# Side-chain edits in a minibinder against pseudouridine synthase

The starting design was a helical minibinder of 63 residues, modelled against strands and neighbouring loops of pseudouridine synthase. All structures and binding effects described here were inferred by computation, not observed.

Target sequence: MTDVIRYNGETLKREKMTYVLLNKPKDYLTTTDDPQERKTIMQLVDKASKERIYPIGRLDRNTTGLILLTNDGDLTDKLSHPRHNITKIYHVELDKNLSQGDMNKIAYGIELEDGMMKPDEISYVAGGIKKEIGIQIHSGKNRIVRRLFEHLGYEVVKLDRVVYANLTKKDLPRGRWRYLDEKEIIQLKHLIK

Starting binder: DDEEVKELLIYILEKIDEGSEDREEYLRIIERIIEEGSSKGRLMAFLLDILIDDRDRDRERNR

A model of the two together, with the target as the first chain:
Amino acid sequence: MTDVIRYNGETLKREKMTYVLLNKPKDYLTTTDDPQERKTIMQLVDKASKERIYPIGRLDRNTTGLILLTNDGDLTDKLSHPRHNITKIYHVELDKNLSQGDMNKIAYGIELEDGMMKPDEISYVAGGIKKEIGIQIHSGKNRIVRRLFEHLGYEVVKLDRVVYANLTKKDLPRGRWRYLDEKEIIQLKHLIK
Amino acid sequence: DDEEVKELLIYILEKIDEGSEDREEYLRIIERIIEEGSSKGRLMAFLLDILIDDRDRDRERNR
């Protein structure tokens, strides 16, 4: 049992709370209902905590990259809430080159079935073929990046979430996980105040 | 200004691919753009940083 320590009205809960960043590989499910026969991200992080941890949000089975897991229910609820507008950056590979005209349309904003979608930024990847795109958004809508490109007639061949909030892929290989450090936890909690 | 950043990042990638002795200096320039650049400049620099990391991991696996 980890004691709860309070100082100046703040609870020091770090010893009881676990915060795990996973670089999710392809073909792993983000389900919290753990069918024992299928690959889930829970299998990859099973050594991270004796207490059960849960993913914040979801990545599709075929989407790779950063996902945060925790047993901090308050953080989970706040990060999942649309009003907090958590920044995400995706590296996208398309089936064919994105034309400059279509790039400009996306930068201007695209009306989808559930409303206008305008990314915070979009760019070709430097040194890459024009079918590799970086896109920064704050929307958590279902399959938003895939739907955006599909609306213009492109297929998303690879989708990788390379930034989530203040967290990046740096020094975190595909399929591996790590704990967040204290600065990262504080910064996350600050973003949702 | 964003076009200048794009040209600089392309130049840096070329030098890193050539095995430049100044690799660490180029990586520091990318980090500075990430910290101080425009919204688009930072996005481009992040993506290049990731590309370089992926290439380094691929080289280790192809021994």

Binder helix 3 supplied most of the interface. Its Ser39 and Lys40 lay against target Glu121, and its Leu43 against target Ile89, Glu121 and Ile122. Further along, binder Phe46 met target Val163 and Thr168, while binder Leu47, Ile50 and Arg57 rested on target Gly134, Val162 and Pro173, respectively. From helix 1, Leu13 reached target Gly127. This design was the first lead.

## Helix 3 and its flanking positions

Mutant M44Y showed greatly diminished predicted binding. Binder Met44 had only grazed target Ser123 and Tyr124, and the tyrosine form could not be placed reliably, perhaps because a rigid ring needed more room than the flexible methionine.

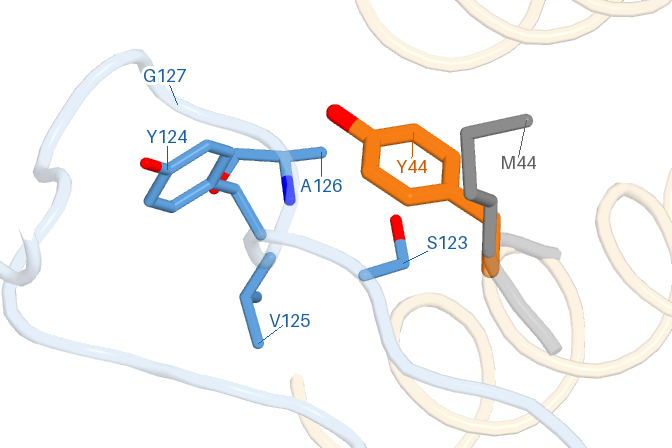
M44Y beside target Ser123 to Gly127, with the old side chain in gray, the new one in orange and target residues in blue. Each close-up shows one of several predicted models, with close polar atoms joined by dashes; only those that persist from model to model count as bonds in the text.

Variant D54Q roughly matched the current lead in computed affinity and was not retained. Aspartate and glutamine both brushed target Lys169, suggesting that the charge contributed little in this pose.

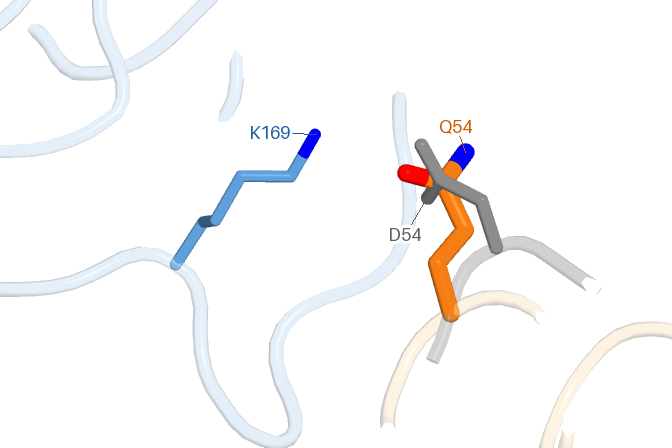
D54Q beside target Lys169.

The L9F/K40Q/I50E form was predicted to grip the target less tightly. Binder Leu9 had skimmed target Ala126, Lys40 had hydrogen-bonded to the backbone of target Ile122, and Ile50 had covered target Val162. No dependable pose emerged. A carboxylate against valine was a plausible cost, but the edits were not separated.

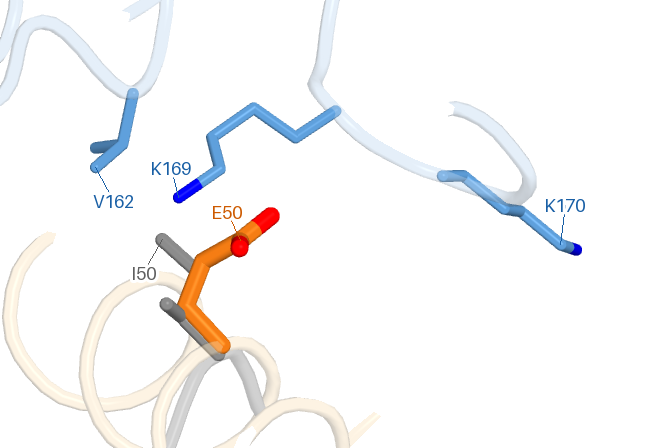
I50E with target Val162, Lys169 and Lys170.

After D17A/S39P/L51A, the binder was expected to hold on about as tightly as the current lead, which stayed in place. Binder Pro39 still lay against target Glu121 without serine's hydrogen bond, so that bond appeared dispensable. Binder position 17 had no stable contact in either form, and Ala51 gave up only a marginal touch on target Ala126.

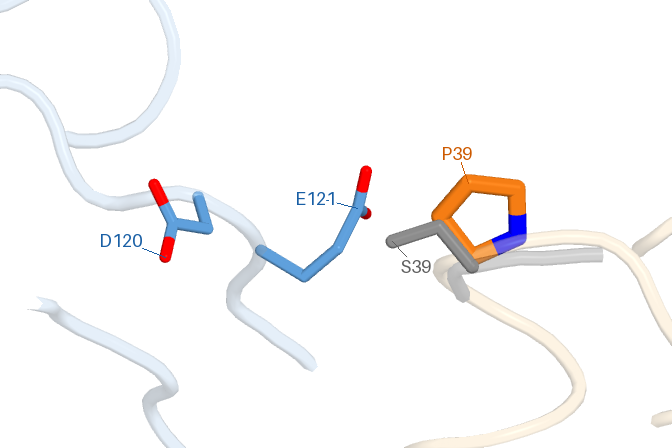
S39P beside target Asp120 and Glu121.

Mutant L47F had diminished binding in the prediction. Binder Leu47 had rested on target Gly134, whereas the phenylalanine form found no convincing placement. Glycine lets a neighbour approach the strand closely, and the larger ring may have prevented that fit.

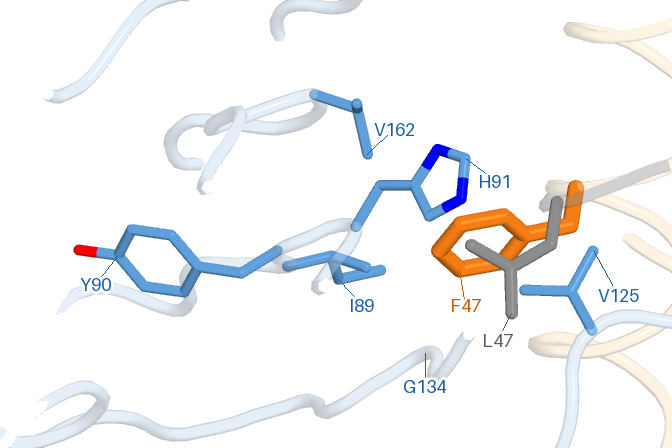
L47F among target Ile89, His91, Val125, Gly134 and Val162.

For variant L13S/M44H/R57K, modelled affinity decreased relative to the current lead. The edits altered the binder side chains facing target Gly127, Ser123 and Pro173, respectively, and left the pose uncertain. Reduced packing at the edges of the interface was possible, though no single edit could be blamed.

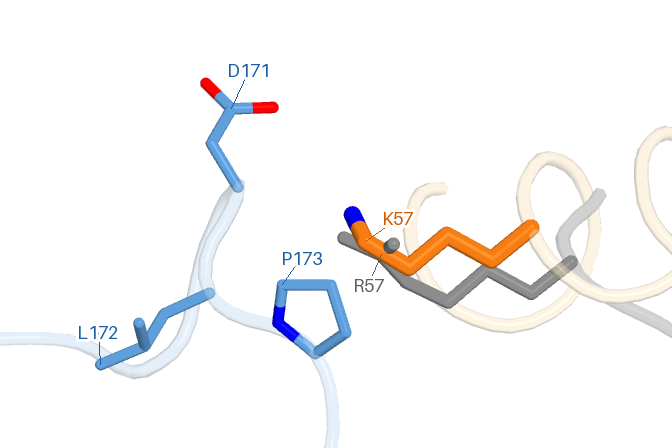
R57K near target Asp171, Leu172 and Pro173.

The I50F form was computed to grip less tightly. Binder Ile50 had fitted against target Val162, and the candidate could not be positioned with confidence. Phenylalanine is also hydrophobic, so size and shape probably mattered here.

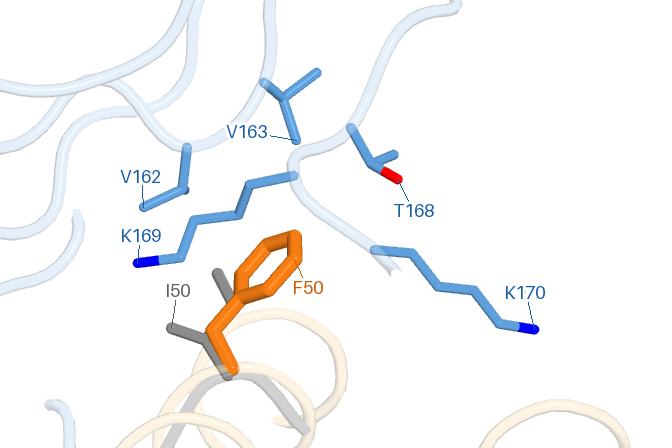
I50F with target Val162, Val163 and Thr168 to Lys170.

## Helix 1 and the target loop around Ala126

After K6F, the binder was predicted to hold on far more tightly, and this candidate became the current lead. Binder Lys6 had made no lasting contact, but Phe6 packed against target Tyr124, Val125 and Ala126. Elsewhere, binder Ile10, Lys40 and Asp49 gained packing on target Ala126, Ser123 and Lys170, respectively. The ring probably anchored helix 1 on a largely nonpolar patch that suited lysine poorly.

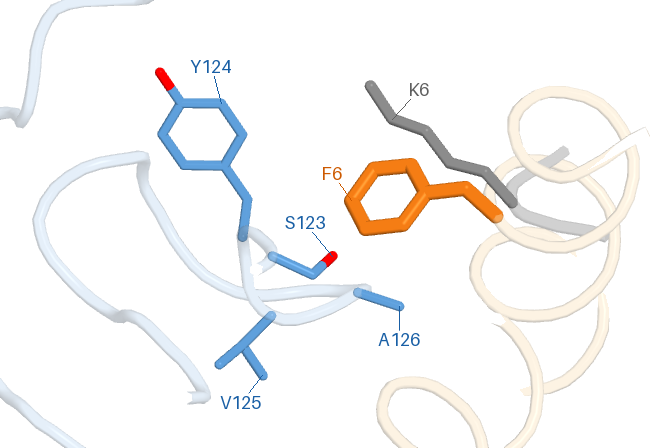
K6F beside target Ser123 to Ala126.

Mutant F6L showed diminished computed binding compared with the new lead. Binder Leu6 reached only target Ala126, and binder Ser39 lost its packing on target Glu121. Hydrophobicity alone seemed insufficient to replace the broad aromatic face.

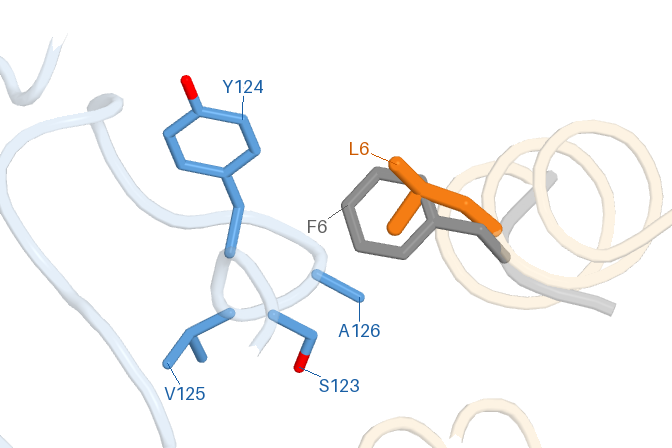
F6L beside target Ser123 to Ala126.

Variant F6V/I10W/R57Y fell far below the current lead in predicted affinity. Binder Val6 merely grazed target Ser123, while Trp10 lay on target Ala126 and Gly127 and hydrogen-bonded to the Val125 backbone. Binder Tyr57 kept the contact with target Pro173. Binder Met44 and Leu51 gained packing on target Val125 and His91, but binder Leu13 left target Gly127. The new contacts apparently did not offset the loss of Phe6, although the other edits may have carried costs too.

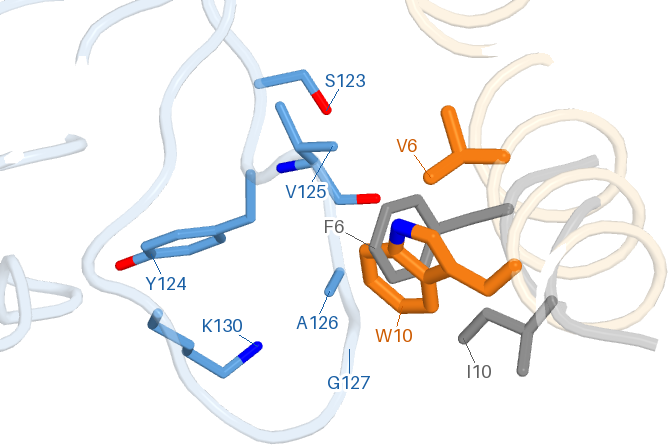
I10W and F6V with target Ser123 to Gly127 and Lys130.

## The interface rim and the middle of helix 3

The D22L form was expected to grip far less tightly. Asp22 sat in a binder loop with no persistent target contact, and the candidate had no reliable pose. The contacts did not explain this result.

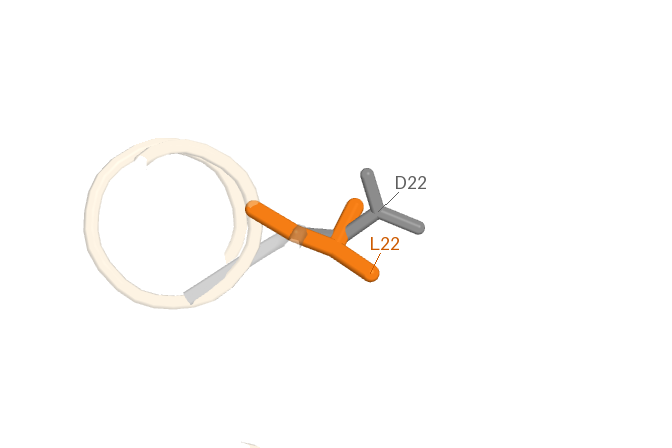
D22L, with no target residue close enough to be drawn.

After L9V/L47F/R61Y, the modelled binder held on far more loosely than the current lead. Binder Leu9 had been marginal to the interface and Arg61 had made no stable contact, whereas Leu47 had covered target Gly134. The new pose was unresolved. L47F, already unfavorable alone, was a likely contributor.

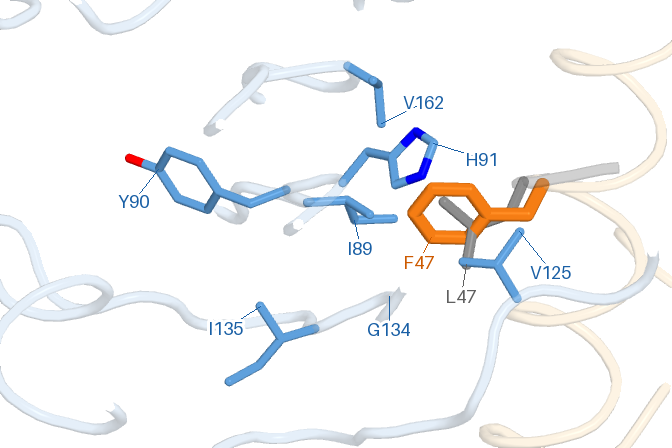
L47F among target Ile89, His91, Gly134, Ile135 and Val162.

Mutant I10D/F46K/D54E showed enhanced predicted binding and became the current lead. Binder Asp10 exchanged isoleucine's packing on target Ala126 for a hydrogen bond to the Gly127 backbone. Binder Lys46 gave up packing on target Thr168 and only brushed target Ile89. Binder Glu54 kept the salt bridge to target Lys169 that Asp54 had formed in the K6F lead and added packing on it, despite approaching the like-charged target Asp160. Better polar pairing with the loops may have been responsible, but no edit was tested alone.

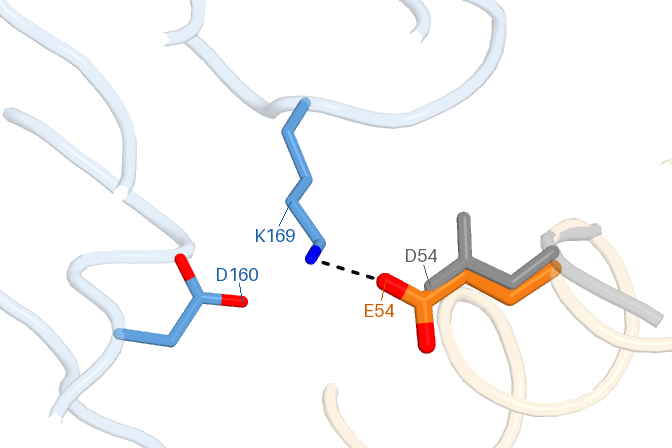
D54E with target Asp160 and Lys169.

Variant L48A increased computed affinity and was carried forward as the current lead. Binder Leu48 had scarcely reached target Ala126, and alanine made no consistent contact. However, binder Leu13 gained packing on target Ala126, binder Leu47 settled on target Ile89, and binder Arg55 hydrogen-bonded to the backbone of target Gly127. Removing bulk may have let these residues seat more closely.

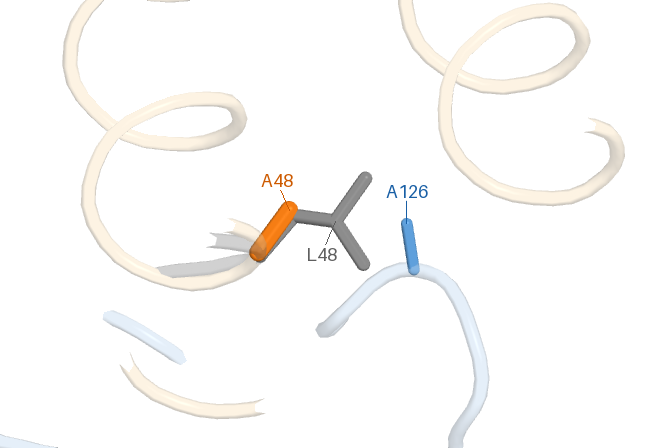
L48A near target Ala126.

The D53N form was predicted to grip about as tightly as the current lead and was not adopted. Both side chains lay on target Lys170 and bonded to the backbone of target Asp171. Asparagine removed a like-charge pairing with Asp171 and added a hydrogen bond to it, so the contacts left the lack of gain unexplained.

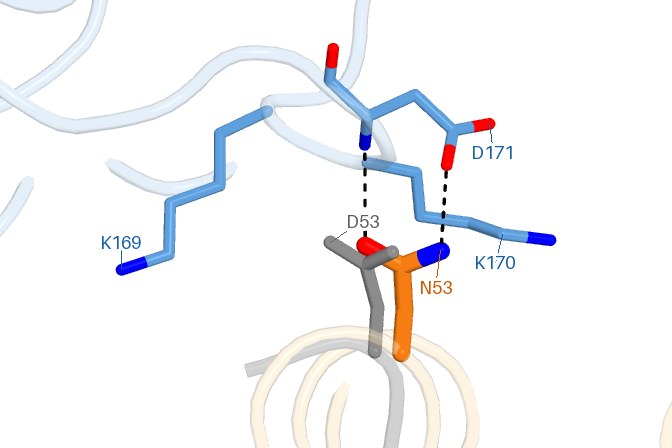
D53N beside target Lys169, Lys170 and Asp171.

After D10K/L47T/R57D, the binder was computed to hold on more loosely than the current lead. Binder Lys10 lacked the bond to target Gly127, Thr47 only skimmed target Ile89, Val125 and Gly134, and Asp57 no longer engaged target Pro173. Any of these losses could have mattered, and new packing of binder Leu51 on target Val125 apparently did not compensate.

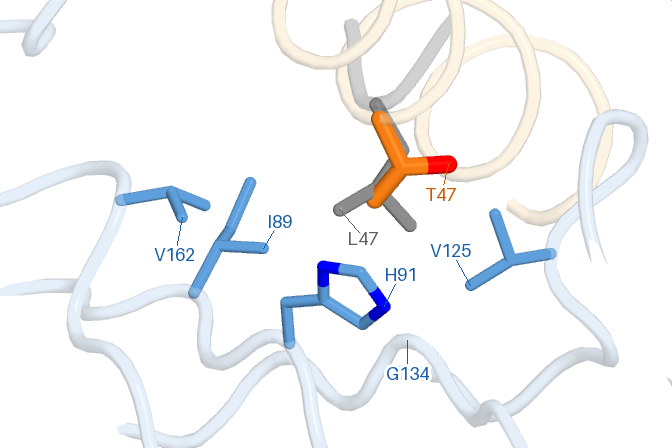
L47T among target Ile89, His91, Val125, Gly134 and Val162.

## The interface as a whole

The best design, K6F/I10D/F46K/L48A/D54E, ranked far above the start in predicted binding and had a confidently modelled interface.

Final binder: DDEEVFELLDYILEKIDEGSEDREEYLRIIERIIEEGSSKGRLMAKLADILIDERDRDRERNR

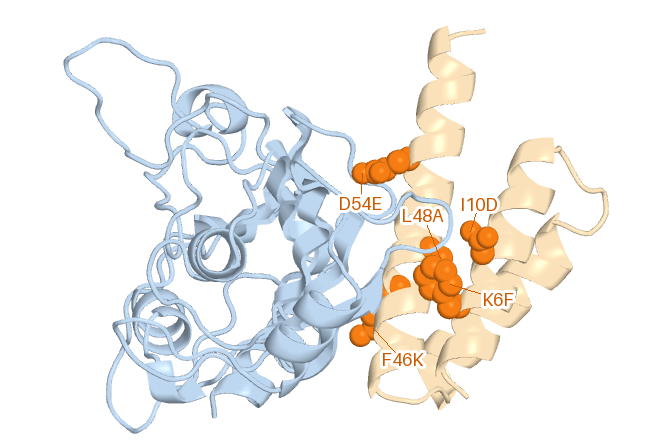
The final complex, with the target in pale blue, the binder in pale orange and side chains that differ from the start as orange spheres.

The predictions favored phenylalanine at binder position 6, spanning target Tyr124 to Ala126, and an aliphatic ridge on helix 3 against the target strands. That ridge comprised Leu47, Ile50 and the never-varied Leu43, with a small alanine preferred beside it at position 48. At the loops, the best design paired binder Asp10 and Arg55 with the backbone of target Gly127, binder Asp49 and Glu54 with target Lys170 and Lys169, and binder Arg57 with target Pro173, although the separate value of these contacts was not established.

The predictions disfavored aromatic rings at binder positions 44, 47 and 50, smaller aliphatic residues at position 6, and leucine in place of the binder's loop residue Asp22. Overall, they favored a compact hydrophobic face on the strands, an aromatic anchor beside it and polar partners along the loops.